Mutations in a minibinder against a KTSC domain-containing protein

The target is a KTSC domain-containing protein from Nakamurella panacisegetis.

Target sequence: MLPAMQRHRVVSTTVASVGYDDRTAVLQIEFVQGQVYEYFMVPASVFHGLMKAASPGRFFGEFIRDKFRFRAL

Starting binder sequence: EEEEEEENLLNSPKMKRLQLRAIVFILKEEGLPEVAKELKKYEKKPKRISARIIRRFQILMNKLMNEDDSEEKKKEVEEGVKEVIEELKKQ

Predicted starting complex, target first:
Amino acid sequence: MLPAMQRHRVVSTTVASVGYDDRTAVLQIEFVQGQVYEYFMVPASVFHGLMKAASPGRFFGEFIRDKFRFRAL
Amino acid sequence: EEEEEEENLLNSPKMKRLQLRAIVFILKEEGLPEVAKELKKYEKKPKRISARIIRRFQILMNKLMNEDDSEEKKKEVEEGVKEVIEELKKQ
């Protein structure tokens, strides 16, 4: 169910908000241009790194993009 | 083929390495570069990294996410990471 995952805004020129469900290992990323993607089987350590990164956009490119199955919402 | 693909996704060396890279990254961002450097030595050794070891690191990283960012908390996490690294060295 889409409304079950709550996303939180982050400070970034690239990423607008991030949501994570540790039961399903699903990571949602909303980008500042409006796209929302769901990434599957994302370990909690990767989500935690995204939330701790000084540049969430750079972290996404290095640790998430092209590393996990995903779908556009 | 599907069984092989599923096994690669769930237990692949790439996935273990990616998780370790994320943990090292977090340790550096939290001002714990000494333990981060030590753990980084294992990034290319996924066979040394069990699922149990990764889970212990995840529990420690979760403490950094859910508690105050105090020096005392960082020391608790640093000591925990050192313990897990010592277990890695014994494997």

All structures and outcomes here are computed predictions, with no affinity measurements behind them.

Candidate 1 makes p.Phe25Asn/p.Met65Glu in the starting design. Binder Phe25, in helix 2, rests against target Gly49, Ala53, Phe59 and Phe63, while binder Met65, in helix 4, meets target His48, Met51 and Lys52. The candidate scores far below the start, which remains the running best. The model finds no reliable placement for it. Losing two hydrophobic side chains from the interface is the likely cause, though their effects cannot be separated.

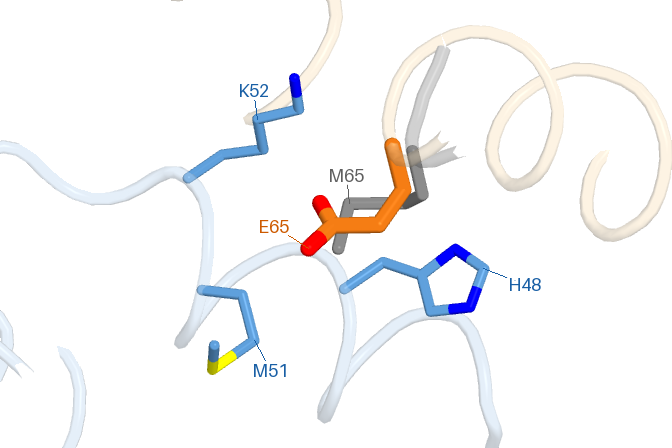
p.Met65Glu is overlaid on the earlier pose beside target His48, Met51 and Lys52, with the old side chain gray, the new one orange and target residues blue. Only one of the repeated predictions is pictured each time, with dashes for its possible hydrogen bonds; the text goes by what most predictions agree on, which may be fewer bonds.

Candidate 2 is p.Ala22Ile, in helix 2, where the binder's alanine sits against target Ser45, Val46 and Phe63. It is inferior to the running best by the score and is dropped. Its bound position is uncertain, but a branched isoleucine may be too bulky for a space that suits a methyl group.

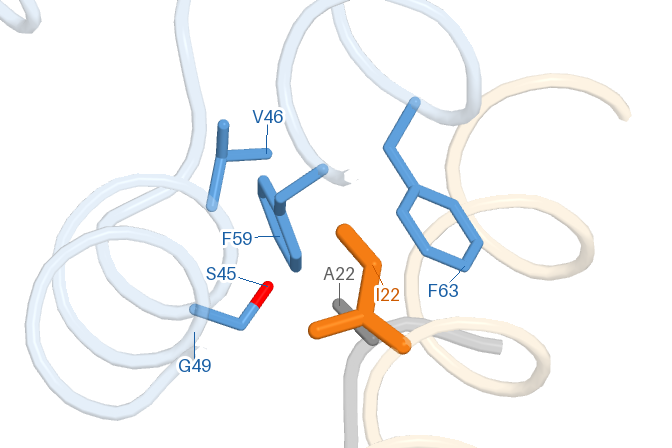
p.Ala22Ile is shown with target Ser45, Val46, Gly49, Phe59 and Phe63.

Candidate 3 carries p.Glu30Asp. Binder Glu30, in helix 2, lies against target Lys52 and forms a salt bridge with it. By the model, the candidate is far less likely to bind than the running best, and it is set aside. No dependable complex emerges. Aspartate keeps the charge but is one methylene shorter, which suggests that the salt bridge needs glutamate's reach.

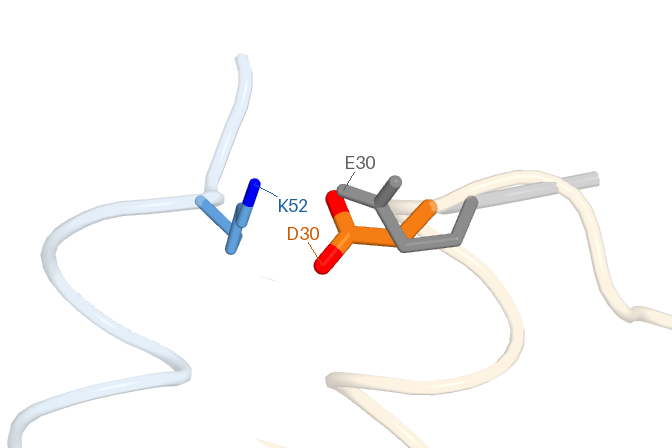
p.Glu30Asp is overlaid on the earlier pose beside target Lys52.

Candidate 4, p.Phe25His, changes the binder ring that contacts target Gly49, Ala53, Phe59 and Phe63. It scores far below the running best and is not kept. The model cannot settle on how it docks. Histidine is aromatic but smaller and more polar, so this patch probably needs a hydrophobic side chain and not merely a ring.

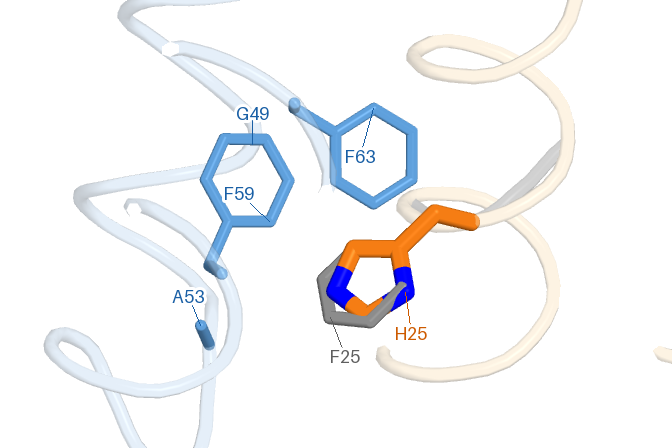
p.Phe25His is overlaid on the earlier pose with target Gly49, Ala53, Phe59 and Phe63.

Candidate 5 combines p.Glu2Leu/p.Leu9Gln. Neither binder Glu2, in the N-terminal loop, nor Leu9, in helix 1, touches the target consistently. The pair is superior by the score and becomes the running best. Leu2 now meets target Ala25, and Gln9 lies against target Met41. Drawing the binder's N-terminal region into the interface plausibly helps, although either mutation could be responsible.

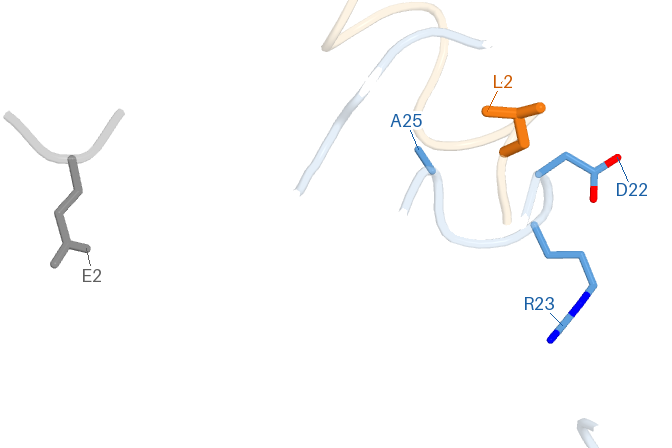
p.Glu2Leu is shown near target Asp22, Arg23 and Ala25, with the old binder overlaid on the new pose.

Candidate 6 applies p.Ala22Ile to this new background, where binder Ala22 still contacts target Ser45, Val46 and Phe63. It is far inferior to the running best by the score and is discarded. Isoleucine keeps those partners and adds target Phe59, but binder Leu18, Ile23 and Phe25 lose contact with target Val46, Ser45 and Gly49, respectively. The larger side chain seems to prop helix 2 away from the surface.

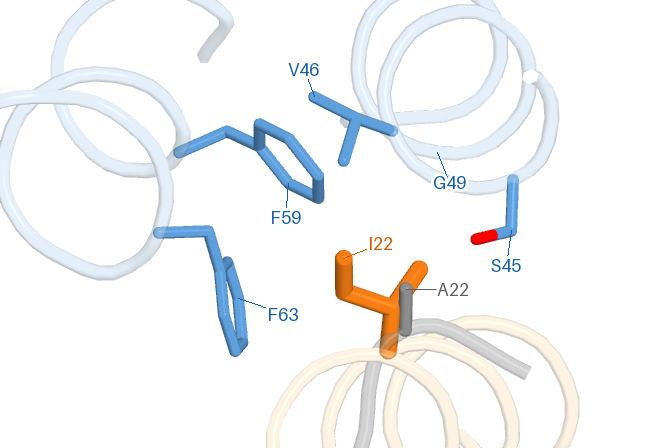
p.Ala22Ile appears among target Ser45, Val46, Gly49, Phe59 and Phe63.

Candidate 7 is p.Ala22Glu/p.Leu64Ala. Binder Ala22 faces target Ser45, Val46 and Phe63, and binder Leu64, in helix 4, hydrogen-bonds through its backbone to target Lys52. The model makes this candidate much less likely to bind, so the running best stands. No trustworthy pose is found. Alanine could in principle keep a backbone bond, so a charge forced into the tight site at position 22 is the likelier problem, though that mutation is not isolated.

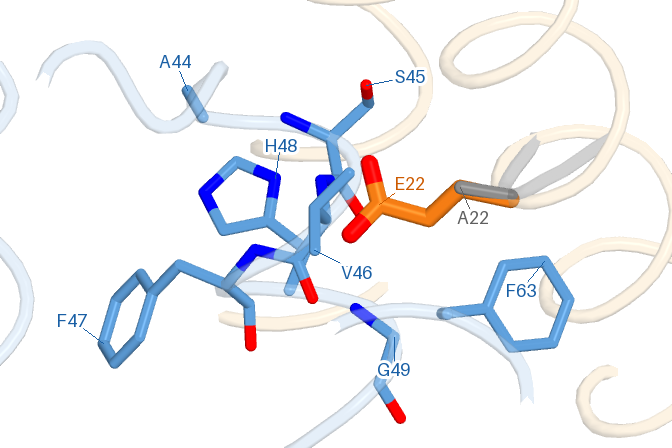
p.Ala22Glu is overlaid on the earlier pose with target Ala44 through Gly49 and Phe63.

Candidate 8 makes p.Gln9Glu/p.Phe25Ala. Binder Gln9 touches target Met41, and binder Phe25 covers target Gly49, Ala53, Phe59 and Phe63. The result scores far below the running best and is dropped. Its placement on the target is unclear. Removing the ring probably strips out much hydrophobic packing, in line with the earlier Phe25 replacements, but the new charge at position 9 may contribute.

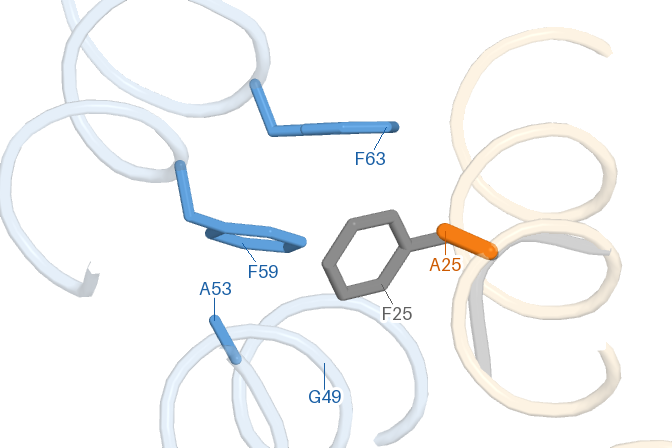
p.Phe25Ala is overlaid on the earlier pose with target Gly49, Ala53, Phe59 and Phe63.

Candidate 9 is p.Gln58Asp, in helix 4, where the binder's glutamine only grazes target Pro43, Ala44, Ser45 and His48. It is more likely to bind, by the model, and takes over as the running best. Asp58 makes only marginal contact with target Ser45 and His48, so the contacts do not explain the gain. One possibility is that a short acidic side chain suits the nearby start of a target helix, where backbone amides are exposed.

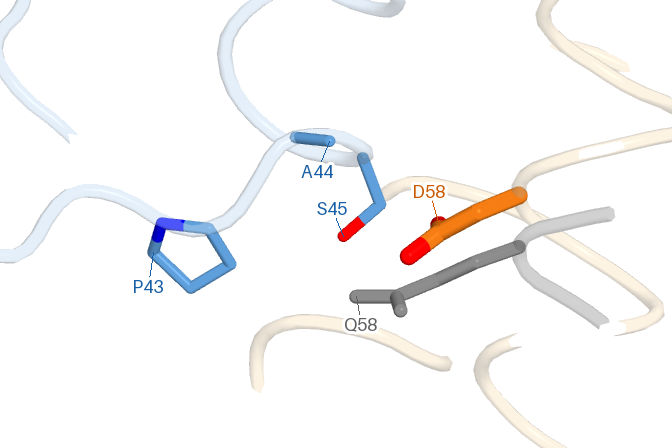
p.Gln58Asp is shown with target Pro43, Ala44 and Ser45.

Candidate 10 brings p.Gln19Val/p.Glu29Gln, both in helix 2. Binder Gln19 rests on target Pro43, while binder Glu29 just brushes target Lys52, Ala53 and Ala54. It scores above the running best, and both mutations carry forward. Val19 stays on target Pro43, and Gln29 hydrogen-bonds to the backbone of target Lys52 and Ala54 while lying against Ala53 and Ala54. Elsewhere, binder Leu2 picks up target Thr24 and Ala25, and binder Leu10 reaches target Pro43. Binder Leu18 and Ala22 lose target Val46, and Ala22 also loses target Ser45. Unlike glutamate, glutamine can donate hydrogen bonds to backbone carbonyls, and valine offers proline a nonpolar partner. Either or both may account for the gain.

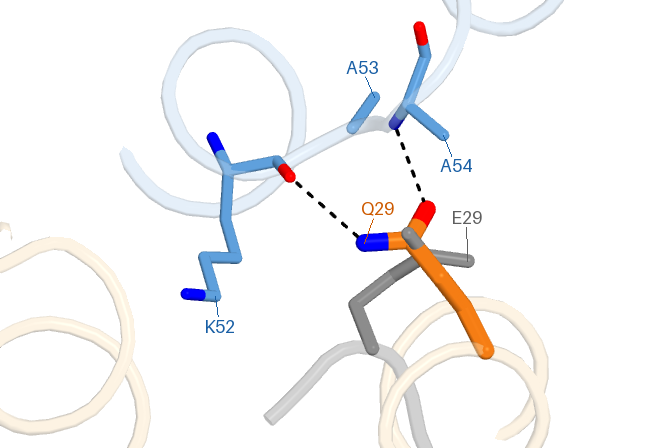
p.Glu29Gln is shown with target Lys52, Ala53 and Ala54.

Candidate 11 is p.Glu6Arg/p.Arg21Gln. Binder Glu6, in helix 1, contacts target Met41, and binder Arg21, in helix 2, leans on target Phe63. By the score it is far inferior to the running best, and neither mutation is kept. Arg6 retains target Met41 and hydrogen-bonds to the backbone of target Arg23, but Gln21 hardly reaches target Phe63, and binder Leu2 loses target Thr24 and Ala25. The new bond apparently fails to make up for the lost packing.

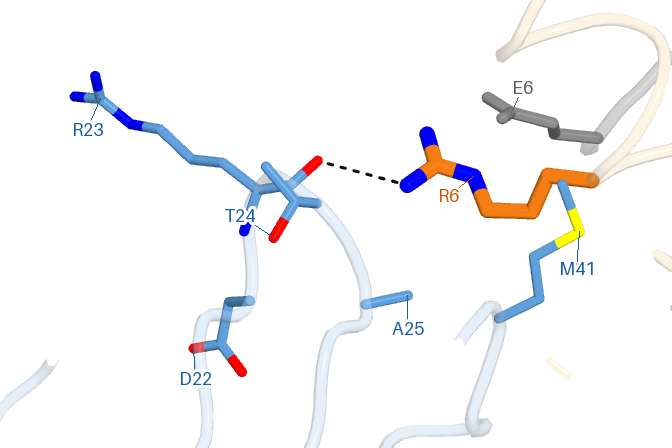
p.Glu6Arg is shown with target Asp22, Arg23, Thr24, Ala25 and Met41.

Candidate 12 makes p.Arg21Gln alone, replacing the binder arginine that leans on target Phe63. It scores about level with the running best, which stays in place. Gln21 only skims that ring, and binder Ile26 loses target Lys52, at little apparent cost. This points to p.Glu6Arg, alone or in combination, as the source of the drop in candidate 11, perhaps because the long, positive side chain displaces the binder's N-terminal loop.

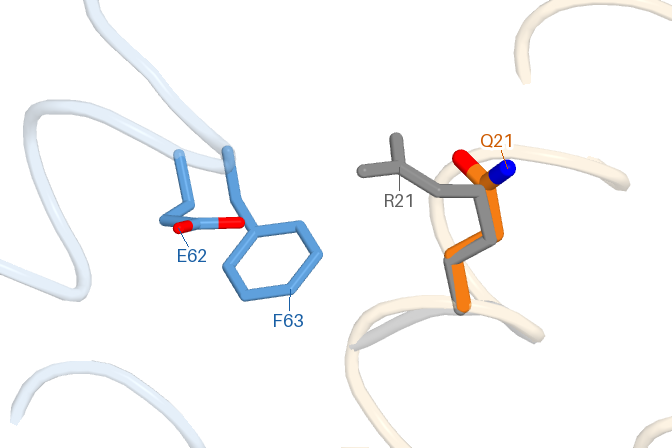
p.Arg21Gln is shown with target Glu62 and Phe63.

Candidate 13 carries p.Leu88Ile, at a position in binder helix 5 that has no lasting contact with the target. It is superior by the score and becomes the running best. Ile88 has no lasting contact either, although binder Ile23 now touches target Ser45. A subtle shift in the binder's own packing is possible, but the contacts give no direct explanation.

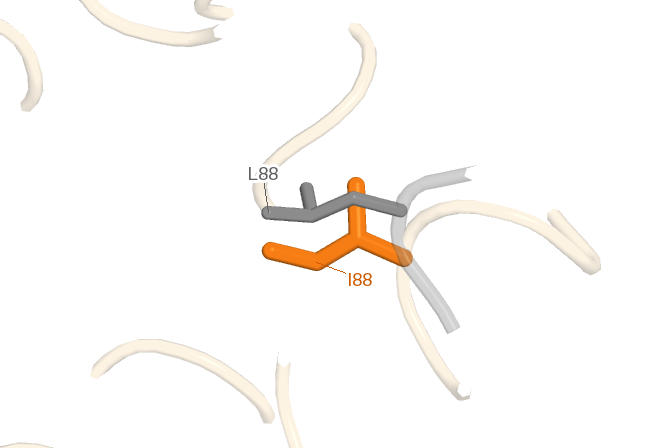
p.Leu88Ile is shown with no target residue near enough to draw.

Candidate 14 is p.Leu64Met. Binder Leu64 lies against target Lys52 and hydrogen-bonds to it through the backbone. By the model, the candidate is about as likely to bind as the running best, and leucine stays. Methionine preserves both interactions, probably because it is similarly hydrophobic and the bond needs no particular side chain.

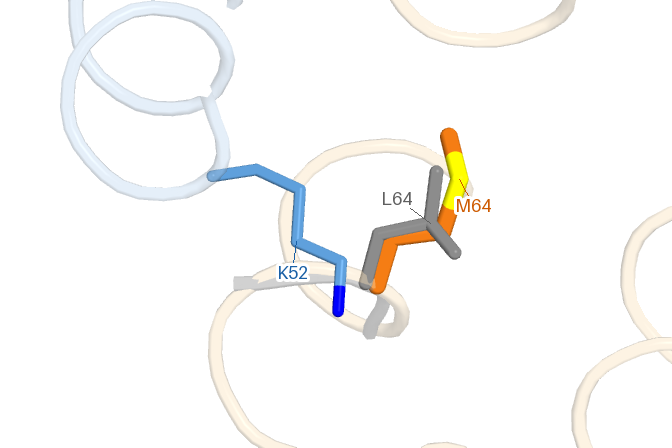
p.Leu64Met is shown beside target Lys52.

Candidate 15 combines p.Arg21Glu/p.Ala22Ile. Binder Arg21 contacts target Phe63, and binder Ala22 now sits against target Phe59 and Phe63. The pair scores far below the running best and is discarded. Glu21 scarcely meets target Phe63, while Ile22 adds target Ser45 and Val46. Binder Ile23, Phe25 and Ile26 lose target Ser45, Arg58 and Ala53, respectively, as binder Phe25, Ile26 and Met65 gain target Ala53, His48 and Lys52. Crowding at position 22 may shift the helix, and Glu21 could also repel target Glu62.

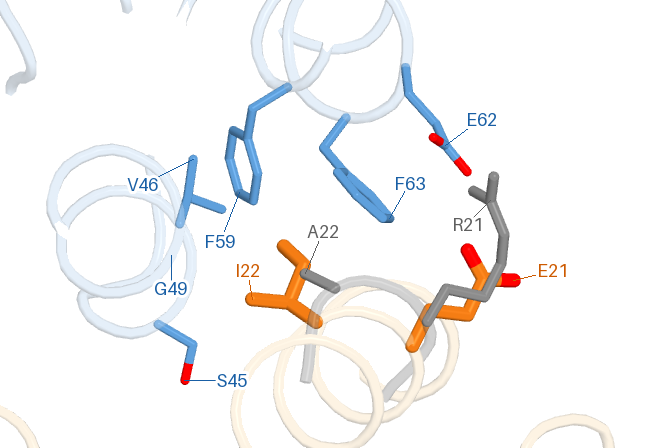
p.Arg21Glu/p.Ala22Ile is shown with target Ser45, Val46, Gly49, Phe59, Glu62 and Phe63.

Candidate 16 makes p.Ala22Ile alone, at the binder alanine facing target Phe59 and Phe63. It is far inferior to the running best by the score and is not kept. Ile22 again adds target Ser45 and Val46. Binder Arg21 gains a salt bridge to target Glu62, and binder Phe25 and Ile26 gain target Ala53 and His48. However, binder Leu18, Ile23 and Phe25 lose target Phe63, Ser45 and Arg58, respectively. Isoleucine alone thus suffices for a large drop, probably by disturbing how its neighbours sit.

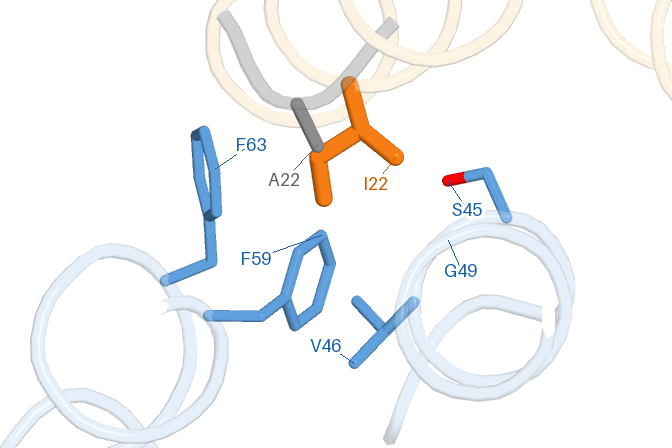
p.Ala22Ile is drawn against target Ser45, Val46, Gly49, Phe59 and Phe63.

The overall best is candidate 13, which carries p.Glu2Leu/p.Leu9Gln/p.Gln19Val/p.Glu29Gln/p.Gln58Asp/p.Leu88Ile. It scores far above the start, and its interface is predicted with confidence.

Final binder sequence: ELEEEEENQLNSPKMKRLVLRAIVFILKQEGLPEVAKELKKYEKKPKRISARIIRRFDILMNKLMNEDDSEEKKKEVEEGVKEVIEEIKKQ

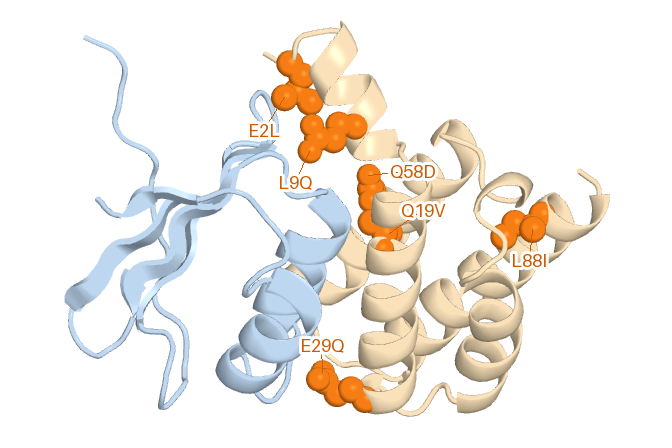
The final complex is shown with the target pale blue, the binder pale orange and side chains that differ from the start as orange spheres.

The predictions favor a binder whose helix 2 lays a close-fitting hydrophobic face on the target. Binder Ala22 and Phe25, one small and one large and aromatic, sit on target Phe59 and Phe63, with Ile26 alongside. Binder Met15, Leu18 and Val19 extend that face over target Pro43 and Phe68. At its polar end, the favored design has an amide at binder position 29 to bond with the target backbone and a glutamate at 30 to reach target Lys52.

On the flanks, binder Asp58 hydrogen-bonds to target Ser45 in the final model, and binder Met65 covers target Phe47, His48 and Met51. Binder Leu2 meets target Arg23 through Ala25, while binder Glu6, Gln9 and Leu10 gather around target Met41. The binder tolerates glutamine at 21 and methionine at 64, and isoleucine is favored at 88 for unclear reasons. The predictions argue against bulk at 22, smaller or more polar residues at 25, a shorter acid at 30 and, less directly, arginine at 6.